Editing a nanobody against an elongation factor EFG domain-containing protein

The starting design is a nanobody that sits across a helix and neighbouring strands of its target, an elongation factor EFG domain-containing protein, shown here as what may be a single domain. All structures and outcomes below are computed, not measured by experiment.

Target sequence: MVSACVSRCMLKALKLAGGQLLEPLMSLEITLGEEHLSPVLADLAQRRGAIHDVQTRHDNKVVLASVPLAEMMGYSTVLRTLTSGNGTFSLQLSSYEAMSSQDQNTLLRKMGGLA

Starting nanobody: QVQLVESGGGLVQAGGSLRLSCAASGSISGIYNYGWYRQAPGKQRDFLAVILLSGSPYYADSVKGRFTISRDNAKNTAYLQMNSLKVEDTAVYYCAAVENAIRPSTYWGQGTQVTVSS

The two are predicted to dock like this:
Amino acid sequence: MVSACVSRCMLKALKLAGGQLLEPLMSLEITLGEEHLSPVLADLAQRRGAIHDVQTRHDNKVVLASVPLAEMMGYSTVLRTLTSGNGTFSLQLSSYEAMSSQDQNTLLRKMGGLA
Amino acid sequence: QVQLVESGGGLVQAGGSLRLSCAASGSISGIYNYGWYRQAPGKQRDFLAVILLSGSPYYADSVKGRFTISRDNAKNTAYLQMNSLKVEDTAVYYCAAVENAIRPSTYWGQGTQVTVSS
């Protein structure tokens, strides 16, 4: 159902290069109020996120980051919760990056529908 | 490529202080942020603090005012000064670093035990 659709989307986004799975790396831009910055930065750190910059635009903060696509599943709900509904984000594909064997096995097991 | 080694843990009485260190080594192209986390047995890993390359720190509410994160970029080292320690602070403390490189991965240290006795 929804899980099967998500699994197919992830599989299409993956690439193979010489027997190595490559995962999409996303450019992430988040606009939020300053009071929400700390919890959002902490959450991104746990998602293998690289924080590139924190800027001020008008009355808002803008976080620029890179995060693997796999870590962004369900992120709109998480961001809404962390920012009390006031944060927004956008994603763009940046590049593909090699996955560790452990991450590959975890992702393939999840997508295989074995559960 | 990046290896993190935490140190400074140990046994301390409630009300006491400890200073944890997190030394990064290996093929370092630049560490964008360091974070400190902790995990007690049977619990999920809790966020404590993160410090950006600029030196700007951010804290969890539970430790704000008692813990201070800092970094020394010349030494590729982050620190966590923990004051007014409580029994509830007993946990394994982990350092994390996000490398500002082509591969934006979070690296984790092995952890250091902090035990606060009453």

Numbering is sequential along each chain and follows no antibody scheme. On the target helix, the binder's framework residue F47 rests against target A42, while in CDR2, Y58 covers target L37 and L41 and the backbone of Y59 hydrogen bonds to target S38. In CDR1, Y32 lies against target H52. CDR3 sets V98 against target G49 and A50 and R103 against target E97, and its T106 hydrogen bonds to the backbone of target A45. Each trial edits the baseline, meaning the best binder so far.

Trial 1 is Y58Q/V98S/S105W, and this variant is predicted to bind the target worse. It has no reliable pose, so its contacts cannot be read. Small or polar side chains replace two that packed on the target, and a bulky indole replaces a serine that only grazed target R48 and E97. Either lost packing or crowding could be responsible. The starting design remains the baseline.

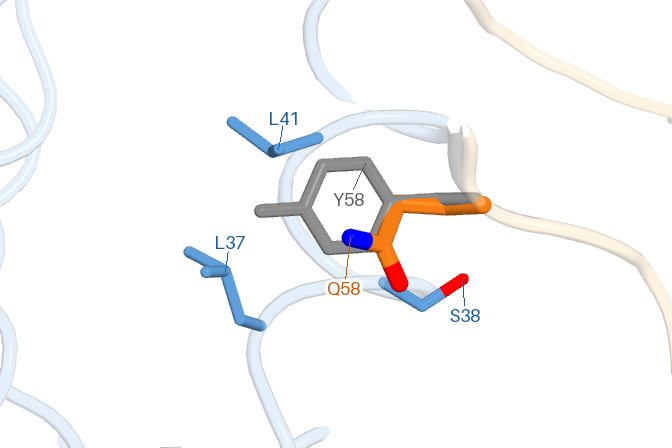
Y58Q is laid onto the earlier pose, with the old side chain gray, the new one orange and target L37, S38 and L41 blue. Each close-up shows one of several predicted models, with close polar atoms joined by dashes; the discussion ignores those that don't recur across predictions.

Trial 2 sets L52V against the baseline, and the two are predicted to bind about equally. The leucine brushes target V54, and the shorter valine brushes target D53 and V54. Neither packs closely in this design, which may be why the exchange matters little. Leucine stays.

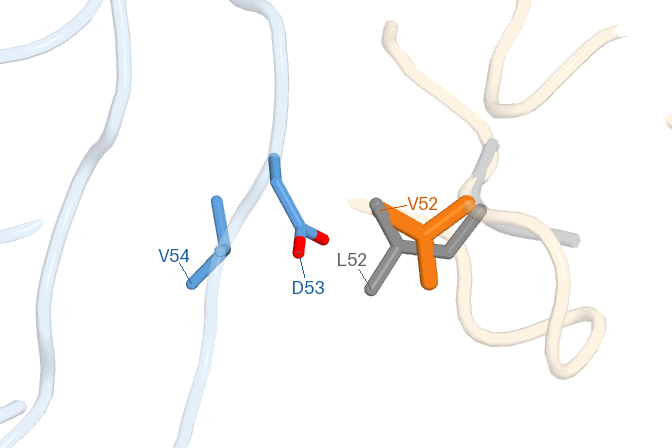
L52V is shown in the new pose beside target D53 and V54.

Trial 3 is Y32W/R103N. According to the prediction, this variant binds better than the baseline. Binder W32 keeps the contact with target H52 and extends to target A50, as a larger ring can, while position 103 moves from target E97 to A98. Elsewhere, binder N33 gains packing on target I51 and a hydrogen bond to the backbone of target G49, and binder Y37 bonds to the backbone of target A42. The interface seems to settle more closely, though neither edit can be credited alone. Both are carried forward.

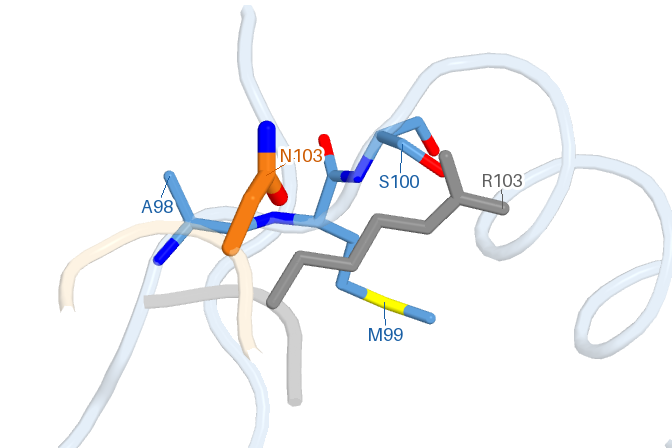
R103N is shown in the new pose beside target A98, M99 and S100.

Trial 4, L52Y/N103Y/P104W, gives a variant expected to bind far worse. In the baseline, binder L52 lies against target I51 and D53, binder N103 against target A98, and binder P104 against target L25. With large aromatic rings at all three positions, no dependable pose emerges. Crowding is plausible, as is the loss of proline's restraint on the loop. The edits are dropped.

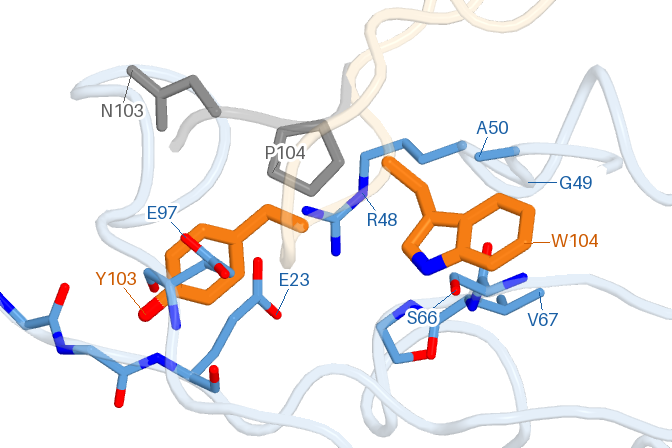
P104W and N103Y are laid onto the earlier pose near target E23, R48, S66, P68 and E97.

Trial 5 compares I102Y with the baseline, and predicted binding is about the same. The isoleucine hardly reaches target E97, whereas the tyrosine lies against it. An added contact need not be an added benefit, perhaps because a ring gains little from covering a charged residue. Isoleucine stays.

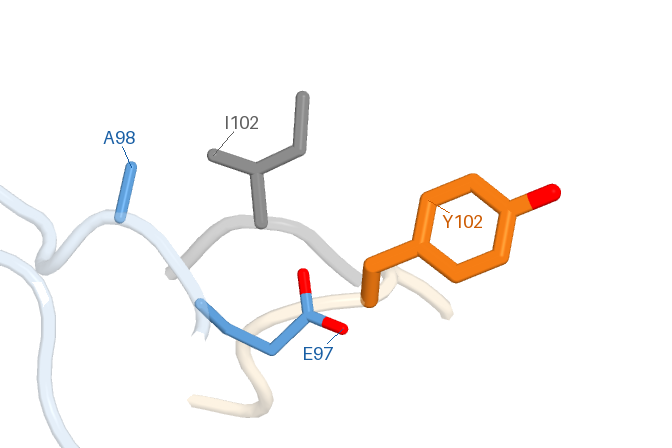
I102Y is shown with target E97 and A98.

Trial 6 is V98A/N103K/T106I, which the prediction has binding worse than the baseline. The nanobody adopts a different pose. Binder position 98 leaves target G49 and A50 for H52, and binder K103 finds no lasting partner in place of target A98. Binder T106 had hydrogen bonded to the backbones of target A45 and R48, but isoleucine has no hydroxyl and lies on target A50 and H52. Losing that polar anchor may contribute. The baseline stands.

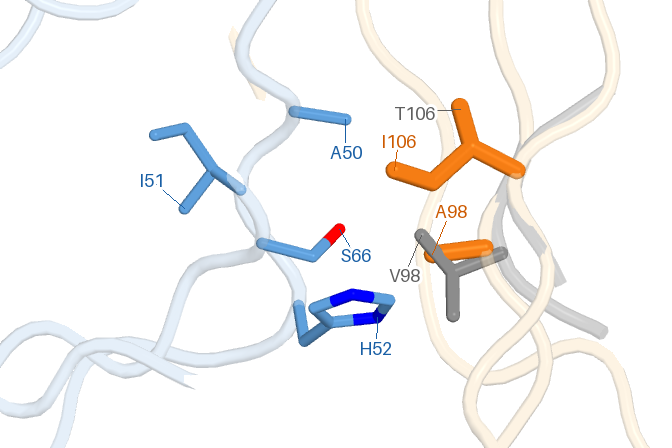
T106I and V98A are shown in the new pose with target A50, I51, H52 and S66.

In trial 7, the N33L/Y58W/T106K variant is predicted to bind far worse. The edits replace binder N33 and T106, both hydrogen bonded to the target backbone, and enlarge the ring that covers target L37, L41 and V54. Leucine cannot make asparagine's side-chain bonds, and lysine is much longer than threonine, but no pose is certain enough to show which matters. None is kept.

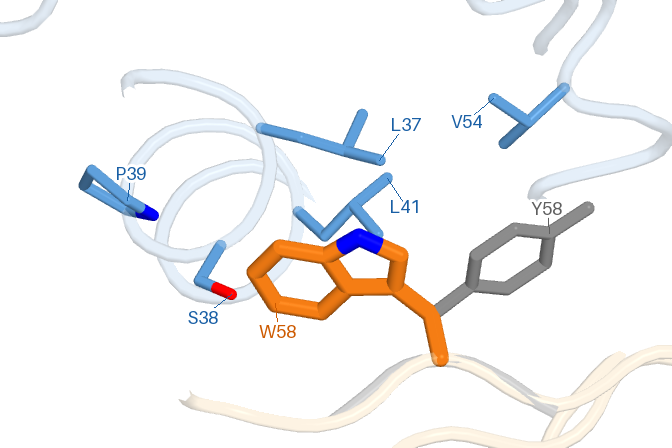
Y58W is laid onto the earlier pose near target L37, S38, L41 and V54.

Trial 8 puts V50K/P104L against the baseline, and the variant's predicted binding is far weaker. It cannot be placed reliably on the target. Binder V50 had touched target L41, and binder P104 target L25. Lysine brings a charge to a nonpolar contact, while leucine keeps its site nonpolar but frees the backbone. This trial cannot separate the two effects, and the pair is discarded.

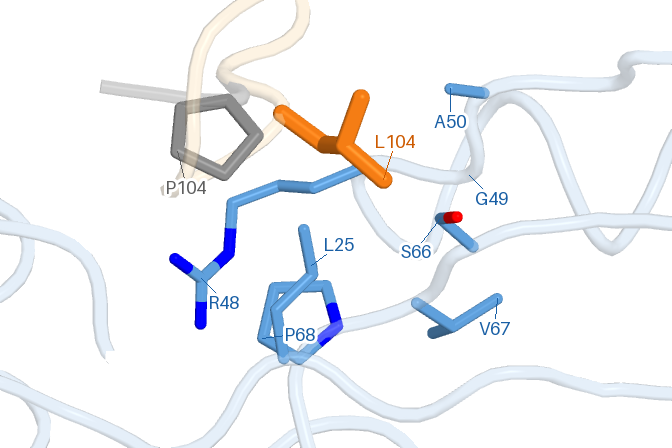
P104L is laid onto the earlier pose near target L25, R48, A50 and S66.

Trial 9 is I102S/N103R/P104L. By the prediction, it binds better than the baseline. Binder S102 only skims target E97, as isoleucine did. Where asparagine touched target A98, binder R103 runs along target E97 to S100, hydrogen bonds to target S100 and the A98 backbone, and forms a salt bridge with target D103. It also nears the like charge of target R48, and binder S105 loses its bond to target D103.

Binder L104 adds target A50 and S66 to proline's contact with target L25, and its backbone hydrogen bonds to target E97, plausibly through the amide hydrogen that proline lacks. All three edits are carried forward. Since P104L is accepted here, V50K becomes the likelier culprit in trial 8.

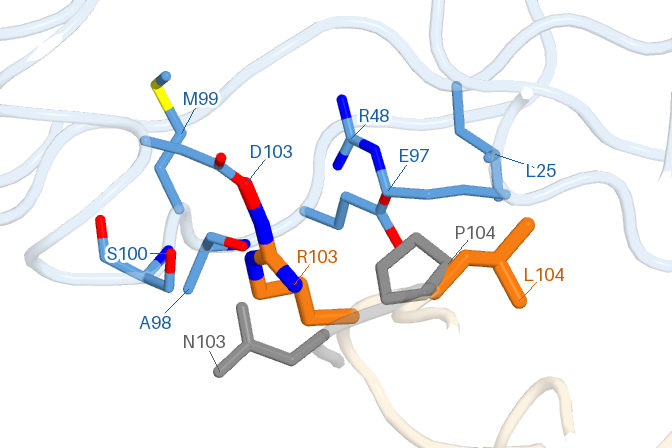
N103R and P104L are shown with target L25, R48, E97, A98, S100 and D103.

Trial 10, W32E, yields a variant expected to bind better. The glutamate still touches target A50, but it hydrogen bonds to target H52 where tryptophan only rested against it. A carboxylate is a natural partner for histidine, which may explain the gain. The gain comes even though binder N33 and V98 lose their contacts with target G49, and binder V50 its packing on target L41. E32 joins the baseline.

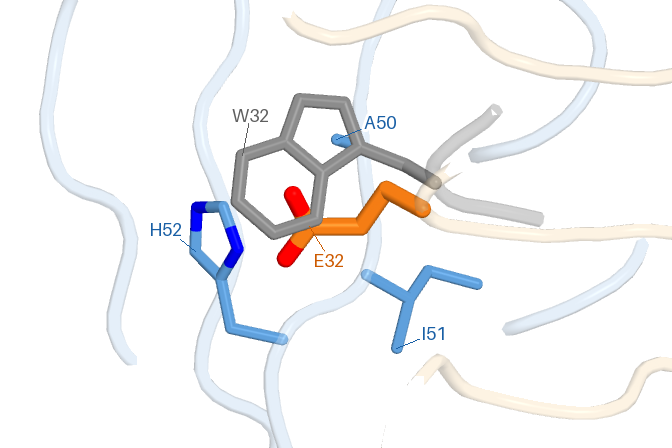
W32E is shown with target A50, I51 and H52.

Trial 11 sets E32D against the baseline, and the variant is predicted to bind far more weakly. Aspartate has the same charge but is one methylene shorter. It keeps target A50 and loses the bond to target H52. The pose shifts, parting binder N33 from target I51 and binder R103 from target E97. Negative charge alone is apparently not enough, and reach seems to matter. Glutamate stays.

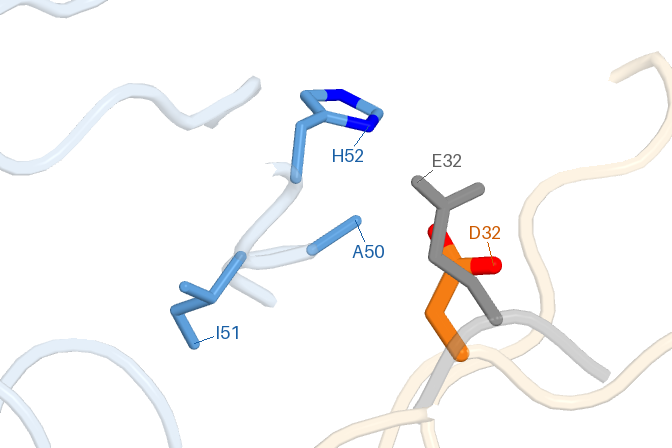
E32D is shown with target A50, I51 and H52.

Trial 12 is G30R, which according to the prediction binds better than the baseline. Neither glycine nor arginine holds a contact with the target, so the local contacts do not explain the result. Farther away, binder V98 regains target G49, binder S102 forms a backbone-to-backbone hydrogen bond with target A98, and binder R103 gains a salt bridge with target E23, while binder E32 loses its bond to target H52. The effect may be indirect. R30 is kept.

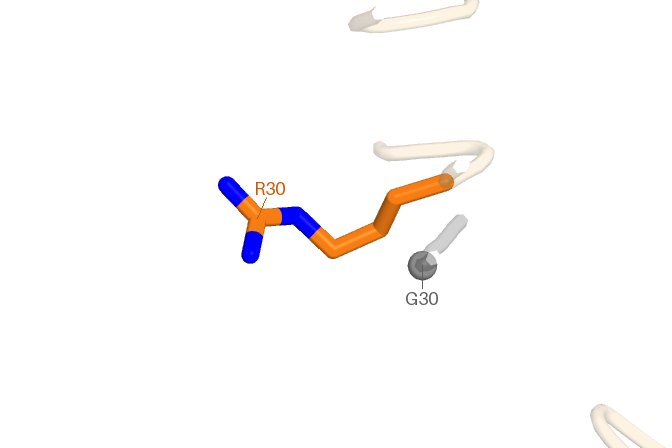
G30R is shown with no target residue near enough to draw.

In trial 13, the L104Y variant is predicted to bind worse. Tyrosine still meets target L25, A50 and S66, but loses leucine's contact with target R48 and the backbone bond to target E97. The salt bridge from binder R103 to target E23 also goes, as does some packing by binder F47 and V98. The ring may be too large for this site, and a restored bond from binder E32 to target H52 does not compensate. Leucine stays.

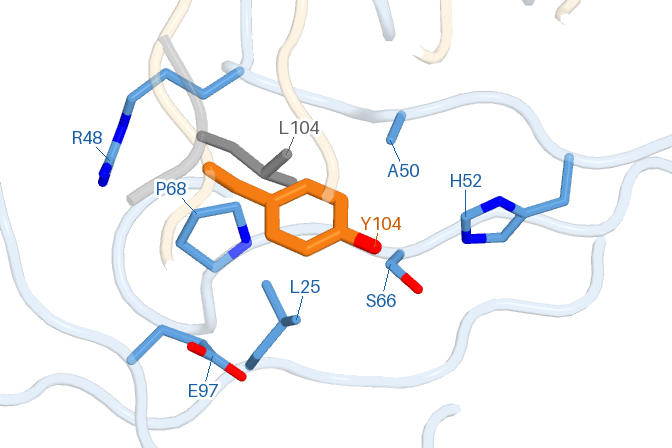
L104Y is shown with target L25, R48, A50, S66 and E97.

Trial 14 compares R103H with the baseline, and the variant's computed binding is weaker. Histidine preserves the packing on target E97, A98 and S100, but loses the salt bridge to target E23 and the bond to the target A98 backbone. This suggests that arginine's polar contacts outweigh the cost of lying near target R48. The edit is dropped.

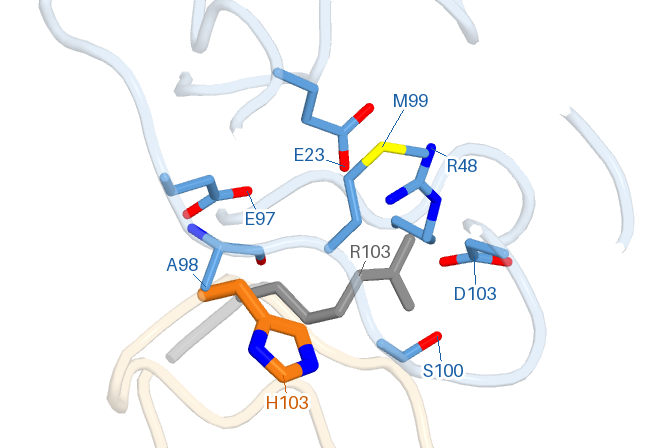
R103H is shown with target E23, R48, E97, A98 and S100.

Trial 15 is R103N, and the prediction has it binding worse than the baseline. Asparagine hydrogen bonds to target E23 and the A98 backbone but, being neutral, makes no salt bridge. Binder S102 and L104 also lose their backbone bonds to the target. The same edit was part of an improvement in trial 3, so either Y32W supplied that gain or the preference depends on the surrounding loop. Arginine stays.

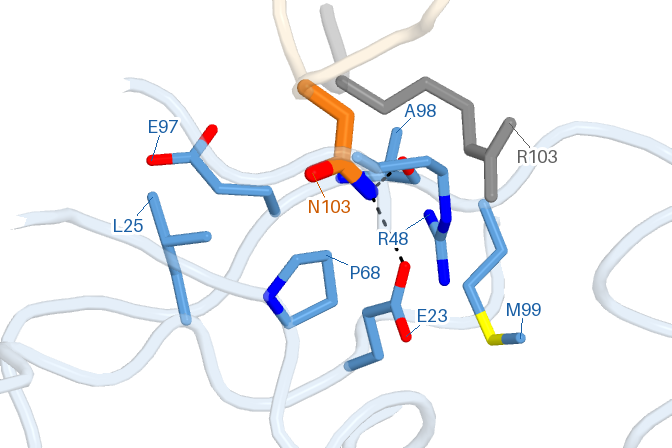
R103N is shown with target E23, R48, E97 and A98.

Trial 16, E32Y/Y58W/T106F, gives a variant expected to bind worse. The rings all add contacts: binder Y32 with target H52, binder W58 with target L37, and binder F106 with target A45, Q46 and R48. Yet phenylalanine gives up threonine's hydrogen bond to the target A45 backbone, and binder V98 slides from target A50 toward A45 and R48. The added packing apparently fails to repay these changes, and the baseline stands.

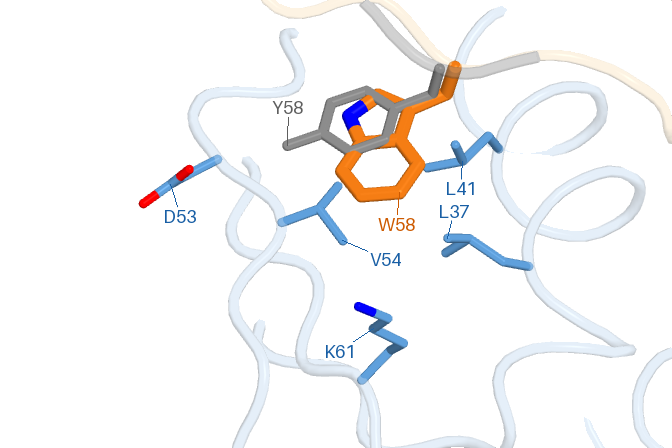
Y58W is shown with target L37, L41 and V54.

Trial 17 puts L52Y/L104V against the baseline, and predicted binding is far weaker. In a different pose, binder Y52 hydrogen bonds to target D53 and the V54 backbone but gives up leucine's contact with target I51. Binder V104 leaves the site formed by target L25, R48, A50 and S66, making only a backbone bond to target S95. Valine may be too short to fill that site, or tyrosine may displace the nanobody. Neither is kept.

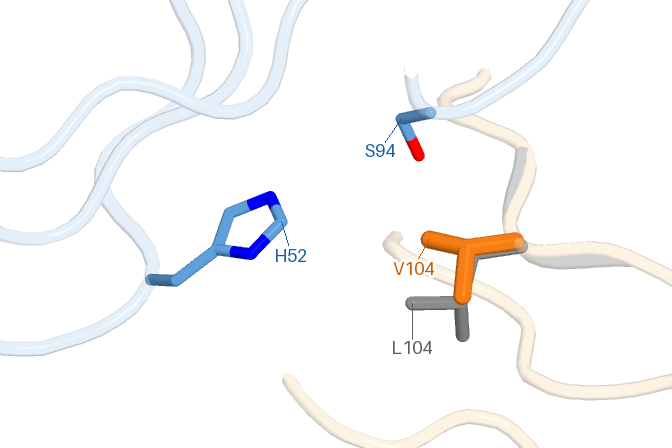
L104V is shown in the new pose with target H52 and S94.

Trial 18 is V50P. According to the prediction, it binds worse than the baseline. Proline sits against target L41, which valine only grazes, and binder N33, Y37 and F47 gain contacts. However, binder Y59 loses its backbone bond to target S38. Proline fits poorly in most strands and may distort the base of CDR2. Valine stays.

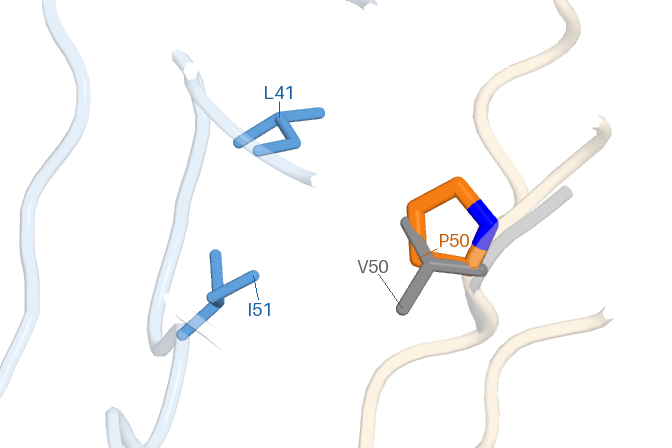
V50P is shown with target L41 and I51.

The best design is therefore the one from trial 12, which differs from the start by G30R/Y32E/I102S/P104L. It is predicted to bind far better than the start, and its interface is modelled with confidence.

Final nanobody: QVQLVESGGGLVQAGGSLRLSCAASGSISRIENYGWYRQAPGKQRDFLAVILLSGSPYYADSVKGRFTISRDNAKNTAYLQMNSLKVEDTAVYYCAAVENASRLSTYWGQGTQVTVSS

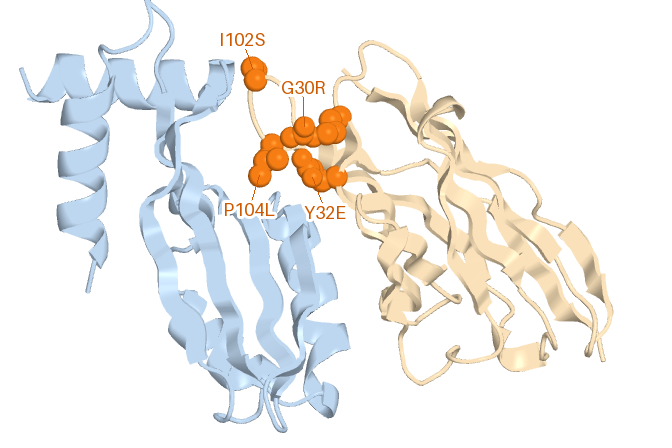
The final complex is shown with the target pale blue, the binder pale orange and the side chains that differ from the start as orange spheres.

Against this target, the predictions favor a binder whose CDR3 has arginine at 103, reaching target E23 and the A98 backbone, and leucine at 104, fitting among target L25, R48, A50 and S66. Binder position 102 is more tolerant. In CDR1, they favor glutamate over tryptophan or aspartate at 32, beside target A50 and H52, and arginine at 30 for reasons the contacts leave unclear. They also support keeping the small polar binder residues N33 and T106 against the target backbone, and binder L52, Y58 and V98 for packing, though that evidence comes mostly from combined edits. Binder F47 and Y59 hold the target helix and are untested.

The predictions disfavor a shortened acid at binder position 32, histidine or asparagine at 103 in the final loop, tyrosine at 104, and proline or probably lysine at 50. They also discourage adding several large rings at once: side chains of suitable length and polarity appear to serve this surface better than extra bulk.